# Side-chain replacements in a minibinder against 2-C-methyl-D-erythritol 2,4-cyclodiphosphate synthase

Target sequence: MFRIGHGYDVHKFGGDKPLILGGVLFEGEQGLLAHSDGDVVLHAVCDALLGAVAKGDIGHHFPDTSDEFAGADSQDLTKSVMSLVRSEGYQLGNLDVTIVAQKPKMASKIEPMKKVIAAICNSELTQVNLKATTTEKLGFVGREEGIAVHAVCLLQKSQ

Starting binder sequence: PSPPQLIFLVIIAVKRGDRERLKELLEEVLRKYPEAIENGEIYNADEGNPDFKRIVKEVVREIED

A model of the two together, with the target as the first chain:
């Protein structure tokens, strides 16, 4: 049995937090405004995973109004979501992520992000793909107002 | 708390070495979501922490004693 999930998340540039995407630090880059560590890539991944098991979204489980989750490390959030996925009897089939951003350049960080995500999901590197694209300077991404991310996953029944 | 919230808090309690808080959280898991312990998935929630599985198993054993 297979299930699909889709996650979409957007964060605005701002604030004083470092830029962390897919669990990887982007040194010297402008960070994102967030209650958590602002990892919009992992947030979209969480939303895809939660969607695939029909358990809502990350905001439902970790609301911005809760002091318990202020400053949360998105890798730990993703680990907790993957633990839920496994307890539902599923494992990752594959995951495909599109990072929509004018800046920063992503190329050198793709493999490190892939490794972080694959480790959290207990999957092979070949089960995780990330890619980046600009919007040709169109829209809020093109105006460098923020970063948007799409994540799509396939889950498969574990046994 | 929902299952992902409880699991997240368990991960944090182990990282902080807060054994009393960890015990409280695992007692709540046993009450509300015993399947997470019965199927063993809770022990694999943070495989990046080499002590995680051992610490969680120790505390669950203490509760069940």
């Amino acid at each position: 049995m297979f299930r699909i999930g889709h996650g979409y998340d957007v964060h605005k540039f701002g604030g004083d937090k470092p830029l962390i995407l897919g669990g990887v630090l982007f040194e010297g880059e402008q960070g994102l405004l967030a209650h958590s560590d602002g990892d919009v890539v992992l947030h979209a991944v969480c939303d895809a995973l939660l969607g695939a098991v029909a358990k809502g979204d990350i905001g439902h489980h970790f609301p911005d109004t809760s002091d318990e989750f202020a400053g949360a490390d998105s890798q730990d959030l993703t680990k907790s979501v993957m633990s839920l996925v496994r307890s539902e009897g599923y494992q990752l089939g594959n995951l495909d992520v599109t990072i929509v951003a004018q800046k920063p350049k992503m190329a050198s960080k793709i493999e490190p992000m892939k490794k972080v995500i694959a480790a959290i999901c207990n999957s092979e590197l070949t089960q995780v793909n990330l890619k980046a694209t600009t919007t040709e300077k169109l829209g809020f991404v093109g105006r460098e107002e923020g970063i948007a991310v799409h994540a799509v996953c396939l889950l498969q029944k574990s046994q | 708390p929902s299952p992902p919230q409880l699991i997240f808090l368990v991960i944090i309690a182990v990282k902080r070495g807060d054994r009393e808080r960890l015990k409280e959280l695992l007692e709540e898991v046993l009450r509300k979501y015993p399947e997470a312990i019965e199927n063993g998935e809770i022990y694999n929630a943070d495989e990046g922490n080499p002590d995680f599985k051992r610490i969680v198993k120790e505390v669950v054993r203490e509760i069940e004693d």

The site on the target, bacterial 2-C-methyl-D-erythritol 2,4-cyclodiphosphate synthase, combined nonpolar residues (Phe62, Phe69, Ala72, Leu77, Leu84) with polar and charged ones, including His61, Asp76, Lys79 and Arg86. The 65-residue binder met it through its first helix, its fourth helix and adjoining loops.

All structures and changes in binding described here were predicted, not measured. Each round applied one or two replacements to the best binder so far, called the template, and was judged against it.

## Round 1: Phe8Pro and Glu47Asn

Binder Phe8, in the first helix, lay against target Phe62, Phe69, Ala72, Asp76 and Leu77, while loop residue Glu47 hydrogen-bonded to target Asn122. With proline and asparagine in their places, predicted affinity was much lower. No reliable bound arrangement emerged. Proline probably disturbed the helix as well as removing the ring, although the two replacements were not separated.

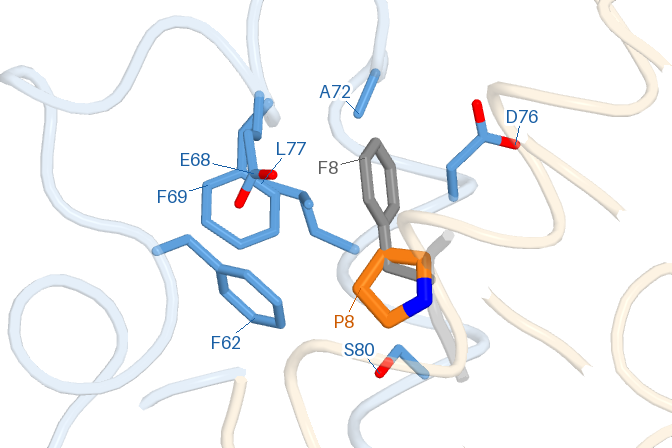
Phe8Pro near target Phe62, Phe69 and Leu77, with the old side chain in gray, the new one in orange and target residues in blue. In every panel, a dashed line is a polar contact in that particular model; only those that persist from model to model count as bonds in the text.

## Round 2: Lys15Tyr and Ala45Asp

Tyrosine replaced first-helix Lys15, which formed a salt bridge with target Asp76, and aspartate replaced fourth-helix Ala45, which grazed target Lys79, Ser83 and Arg86. The pair was predicted to impair binding severely. The binder could not be placed with confidence, so a lost charge pair and crowding at position 45 remained only possible explanations.

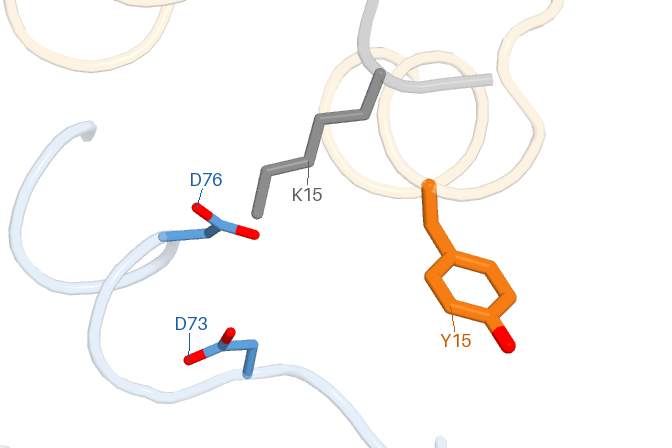
Lys15Tyr beside target Asp73 and Asp76, with the variant overlaid on the earlier design's pose.

## Round 3: Phe8Met

Methionine replaced the binder ring that sat among target Phe62, Phe69 and Leu77. This variant was expected to be a weaker binder. Its position on the target was uncertain, but a flexible chain plausibly suited these aromatic surroundings less well than a flat ring.

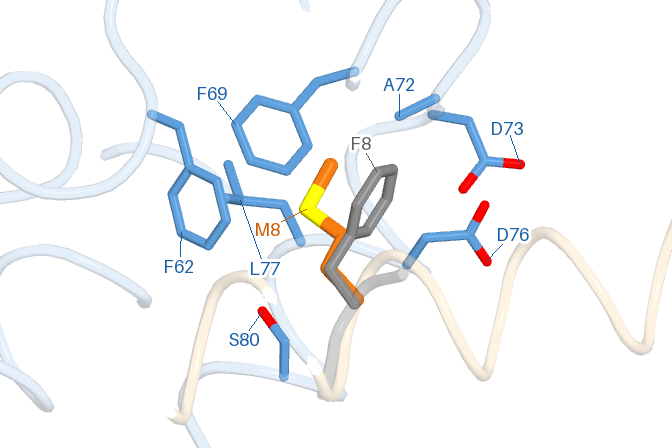
Phe8Met among target Phe62, Phe69, Ala72 and Leu77.

## Round 4: Ser2Asp and Pro4Glu

Two acids replaced binder Ser2, a loop residue hydrogen-bonded to target His61, and Pro4, which rested on target His61, Phe62 and Leu84 from the first helix. Predicted affinity was lower. The model gave no dependable complex. Putting charge against the nonpolar surface beneath Pro4 may have been costly, though either replacement could have contributed.

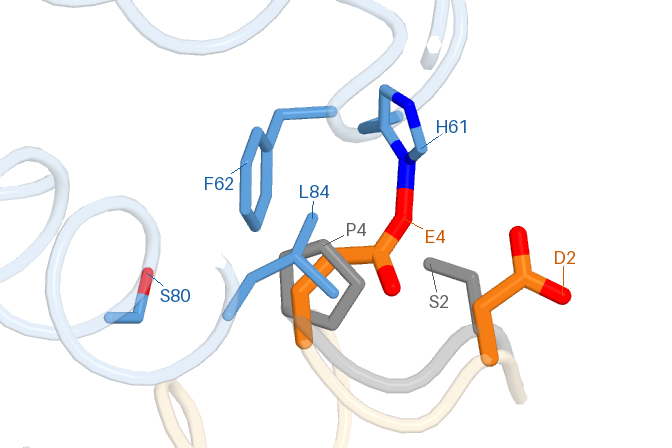
Pro4Glu and Ser2Asp with target His61, Phe62, Ser80 and Leu84.

## Round 5: Gln5Leu and Ile12Arg

In the binder's first helix, Gln5 touched target His61 and Phe69 and hydrogen-bonded to the His61 backbone, whereas Ile12 scarcely reached target Asp76. Replacing them with leucine and arginine was predicted to improve binding, and the variant became the template.

Leu5 contacted only target Phe62. Arg12 formed a salt bridge with target Glu68 and a hydrogen bond to its backbone, and binder Lys15 gained a salt bridge with target Asp73. These polar links may have outweighed the losses, which included the contacts of binder Ile7 and Leu9 with target Ser83 and Phe69, respectively.

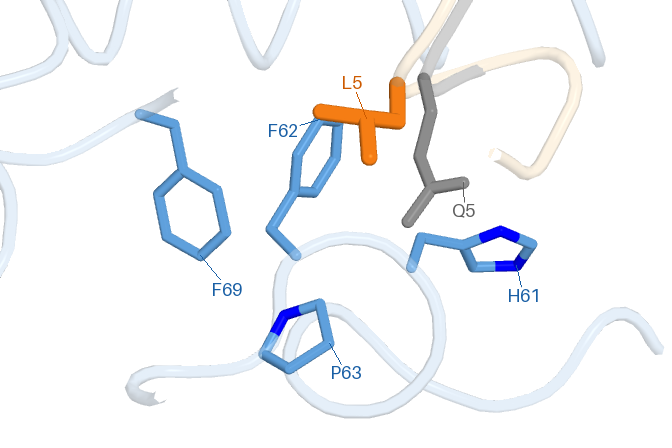
Gln5Leu beside target His61, Phe62, Pro63 and Phe69.

## Round 6: Leu9Ile and Asn44Asp

Isoleucine replaced first-helix Leu9, which leaned on target Glu68, and aspartate replaced fourth-helix Asn44, then in marginal contact with target Arg86. The result was expected to be a much weaker binder. Ile9 still met Glu68 and Asp44 made a backbone hydrogen bond to Arg86, but binder Glu41 lost its salt bridge to that arginine. This loss, or the poorer helix-forming tendency of isoleucine, might have been responsible.

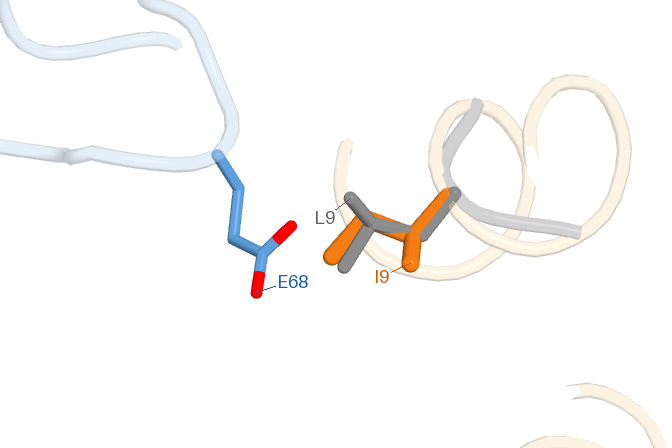
Leu9Ile next to target Glu68.

## Round 7: Leu5Gln

Binder Leu5, which touched target Phe62, was returned to glutamine. Predicted affinity was higher, and the replacement was carried forward. Gln5 again bonded to the backbone of target His61 and lay against His61, Phe62 and Phe69. Binder Leu9 regained target Phe69, while binder Ser2 lost its bond to His61.

Glutamine apparently supplied both packing and a polar anchor. Because the new template differed from the start only by Ile12Arg, the net predicted gain could be assigned to that arginine.

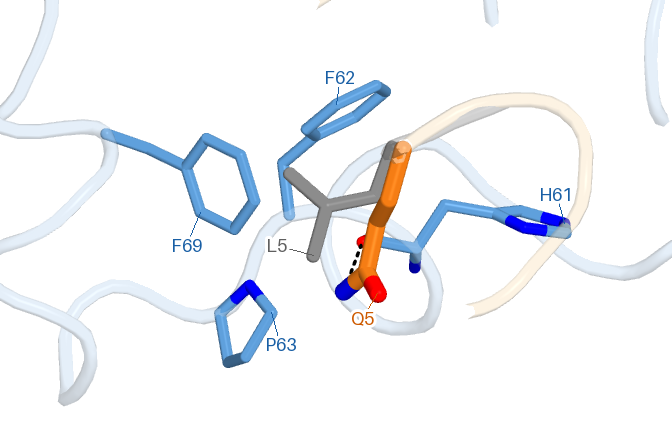
Leu5Gln with target His61, Phe62, Pro63 and Phe69.

## Round 8: Asp46Leu

Binder loop residue Asp46 formed a salt bridge with target Lys79 but also lay near the like charge of target Asp76. Leucine here was predicted to impair binding. It found no lasting target contact, and binder Glu41 and Asn44 lost their polar links to target Arg86. The attraction to Lys79 seemed to be worth more than relief from the nearby repulsion.

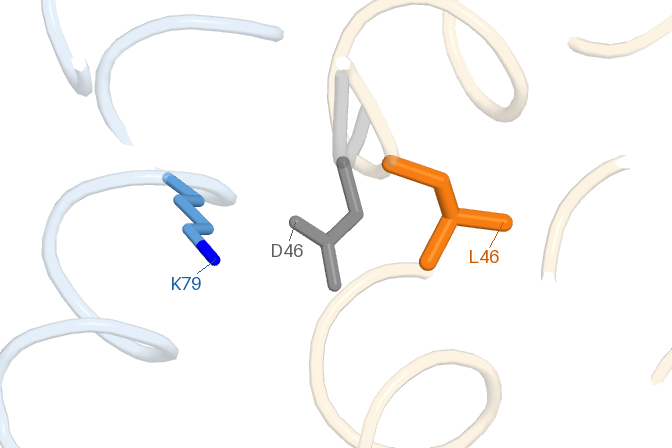
Asp46Leu near target Lys79.

## Round 9: Gln5Ile

Isoleucine took the place of binder Gln5, which bonded to the target His61 backbone and touched His61, Phe62 and Phe69. Predicted affinity was far lower. Ile5 touched the same residues but could not make the hydrogen bond. Together with the leucine result, this suggested that nonpolar contact could not substitute for the amide.

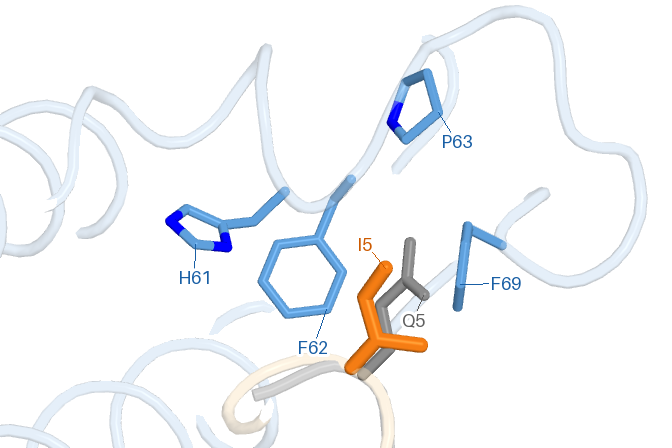
Gln5Ile against target His61, Phe62, Pro63 and Phe69.

## Round 10: Phe8Met

Methionine again replaced binder Phe8 in the patch around target Phe62 and Phe69, now in a template carrying Arg12. The replacement was predicted to impair binding greatly. Met8 reached target Phe62, Phe69, Asp76 and Leu77 but not Ala72, which suggested that the broader aromatic ring filled the space better.

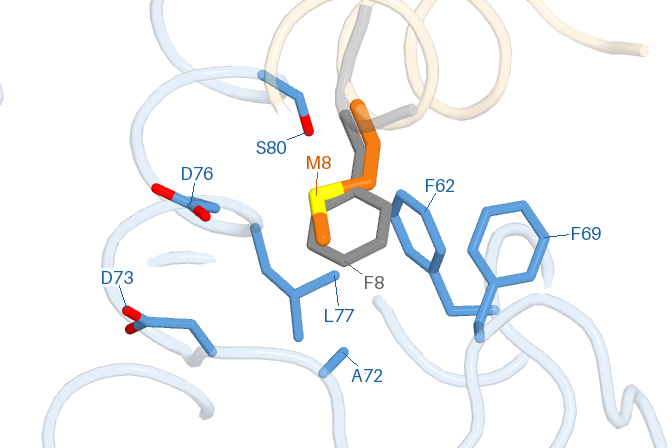
Phe8Met surrounded by target Phe62, Phe69, Ala72, Asp76 and Leu77.

## Round 11: Glu47Arg

Arginine reversed the charge of binder Glu47, which only brushed target Asn122 in this template. Predicted affinity was essentially unchanged, and the template kept glutamate. Arg47 settled against Asn122 but approached the positive charge of target Arg86. The effects may have cancelled, or this loop position may have mattered little.

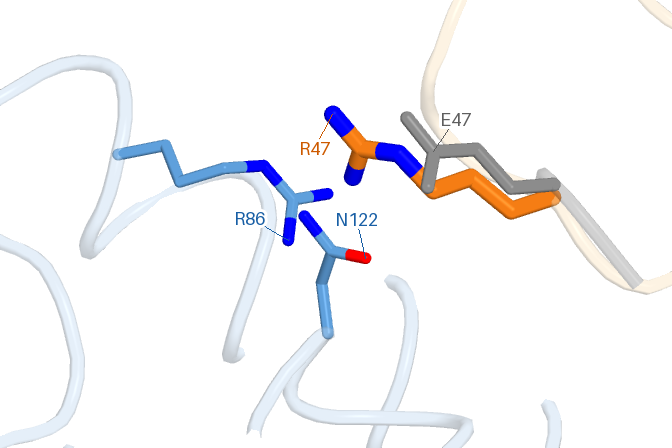
Glu47Arg with target Arg86 and Asn122.

## Round 12: Ile7Thr

Binder Ile7, resting on target Ser80 from the first helix, was replaced with threonine. The variant was expected to be a stronger binder and became the template. Thr7 kept the Ser80 contact, while a backbone hydrogen bond from binder Pro4 to that serine disappeared. The contacts did not explain the gain, although a smaller, polar residue might have suited a serine neighbor.

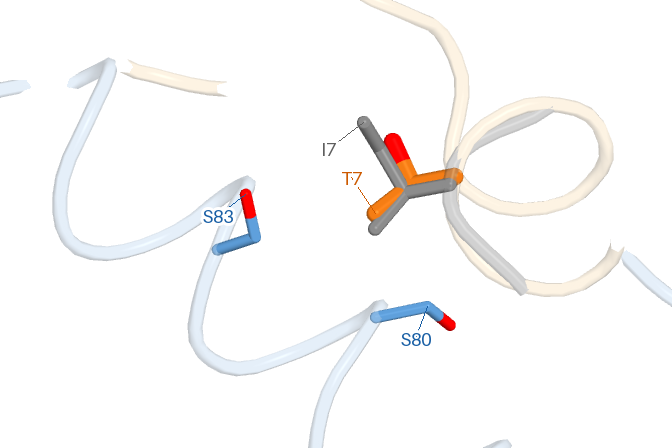
Ile7Thr beside target Ser80 and Ser83.

## Round 13: Lys15His

Histidine replaced binder Lys15, which formed salt bridges with target Asp73 and Asp76. Predicted affinity was lower than the template's. His15 made only a hydrogen bond to Asp76. Being shorter and mostly uncharged, it was probably a poorer partner for the two acids.

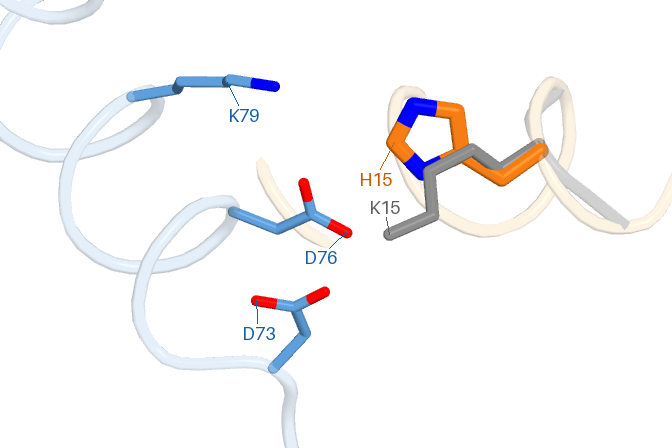
Lys15His near target Asp73, Asp76 and Lys79.

## Round 14: Ile11His

First-helix Ile11 lay against target Asp76 and Lys79. With histidine there, the design was expected to be a far weaker binder. His11 retained only Asp76, and binder Lys15 lost its salt bridge with target Asp73, although new contacts appeared elsewhere. The polar ring may have fitted poorly and unsettled the lysine one helical turn away.

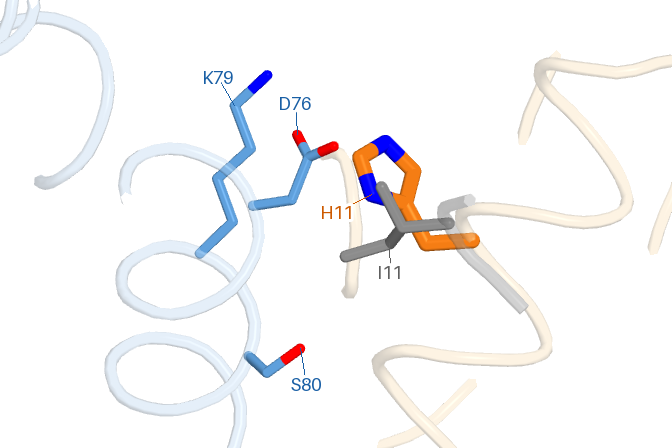
Ile11His with target Asp76, Lys79 and Ser80.

## Round 15: Ser2Pro and Asp65Gln

Proline and glutamine replaced Ser2 and Asp65, at opposite ends of the binder, where neither held a persistent target contact. Together they were predicted to improve binding, and both entered the template.

Pro2 just reached target Leu84, and Gln65 remained unengaged. Binder Pro1 gained contact with target Ser87, and binder Pro4 gained packing and a backbone hydrogen bond with target Ser80. A stiffer amino terminus was one plausible cause, but removal of the charge at position 65 could not be excluded.

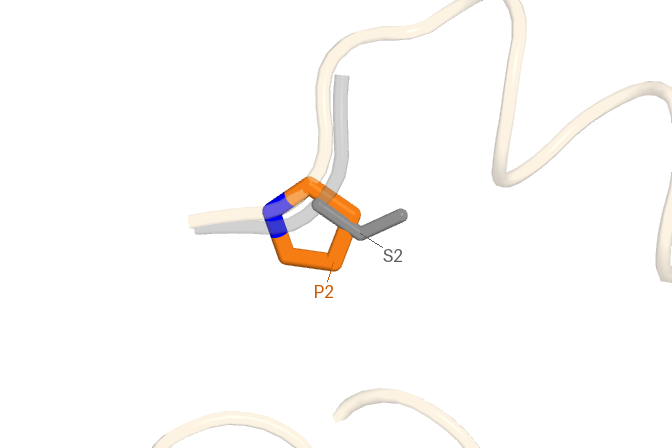
Ser2Pro, with no target residue near enough to be drawn.

## Round 16: Asp46Lys

Lysine reversed the charge of binder Asp46, the salt-bridge partner of target Lys79. Predicted affinity was much lower. Lys46 instead contacted target Asn122, bonded to the backbone of target Ser123 and paired with target Glu124, while binder Pro1, Pro4 and Gln5 lost contacts. Repulsion from Lys79 may have shifted the binder at a cost that the new contacts did not repay.

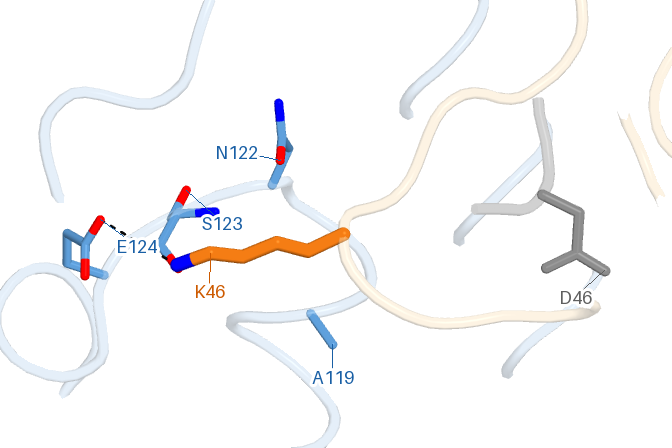
Asp46Lys near target Asn122, Ser123 and Glu124, with the old binder overlaid on the new pose.

## Round 17: Ala45Gln

Glutamine replaced binder Ala45, which made only glancing contact with target Lys79, Ser83 and Arg86. This was predicted to impair binding sharply. Gln45 grazed target Asn122, and binder Glu41 lost its hydrogen bond to Ser83 and its packing and salt bridge with Arg86. The larger side chain probably displaced the fourth helix, a reading also compatible with the variant containing Ala45Asp.

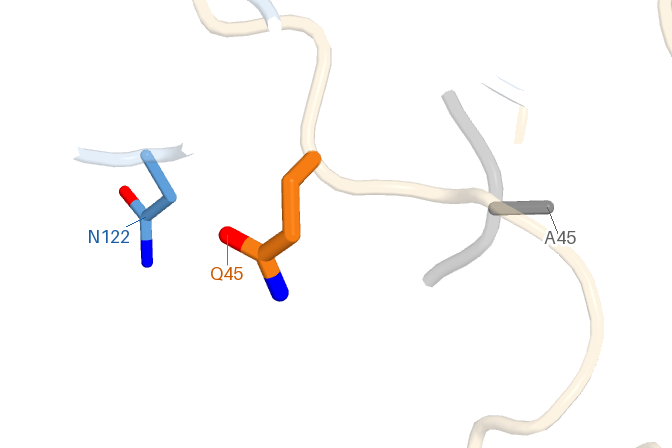
Ala45Gln near target Asn122, with the old binder superimposed on the new pose.

## Round 18: Asp46Gln

A neutral amide replaced the acid of binder Asp46, which paired with target Lys79. The variant was expected to be a much weaker binder. Gln46 still touched Lys79 but formed no salt bridge. Binder Glu41 lost its hold on target Ser83 and Arg86, and binder Glu47 paired with that arginine instead. As with leucine and lysine, the missing negative charge was the likely cause.

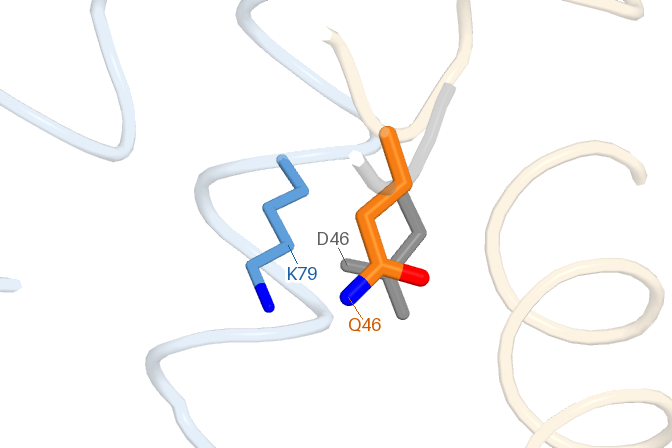
Asp46Gln beside target Lys79.

## The resulting design: Ser2Pro, Ile7Thr, Ile12Arg and Asp65Gln

The best design overall was the template from round 15: PPPPQLTFLVIRAVKRGDRERLKELLEEVLRKYPEAIENGEIYNADEGNPDFKRIVKEVVREIEQ

Its predicted affinity was far higher than that of the starting binder, and its interface was modelled with confidence.

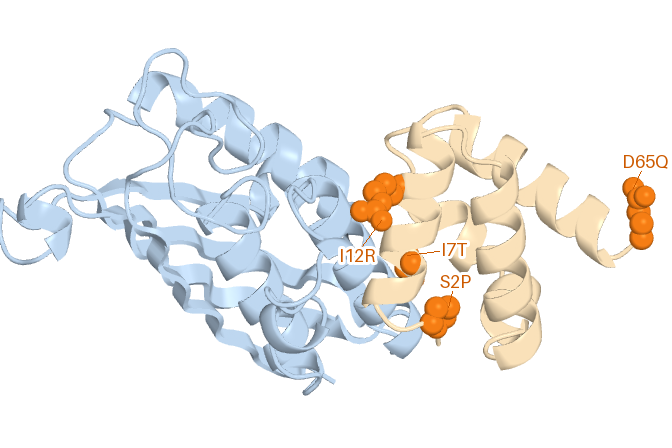
The whole final complex, with the target in pale blue, the binder in pale orange and side chains that differ from the start as orange spheres.

## What the predictions favored

Along the binder's first helix, the predictions favored an aromatic ring at position 8 against target Phe62, Phe69, Ala72 and Leu77, and glutamine at position 5 to bond with the target His61 backbone. Long, positive side chains suited positions 12 and 15, where arginine reached target Glu68 and lysine bridged target Asp73 and Asp76. Isoleucine was preferred to histidine at position 11, and threonine to isoleucine at position 7. Support for prolines at positions 2 and 4 came only from paired replacements.

Around the binder's fourth helix, they favored a small residue at position 45 and aspartate at position 46, facing target Lys79. Binder Glu41 was never replaced, but its salt bridge with target Arg86 vanished in several variants of lower predicted affinity. Position 47 tolerated either charge.

The predictions argued against replacing the binder's Phe8 ring, trading the Gln5 amide for a nonpolar chain, enlarging Ala45, or removing the charges of Lys15 and Asp46.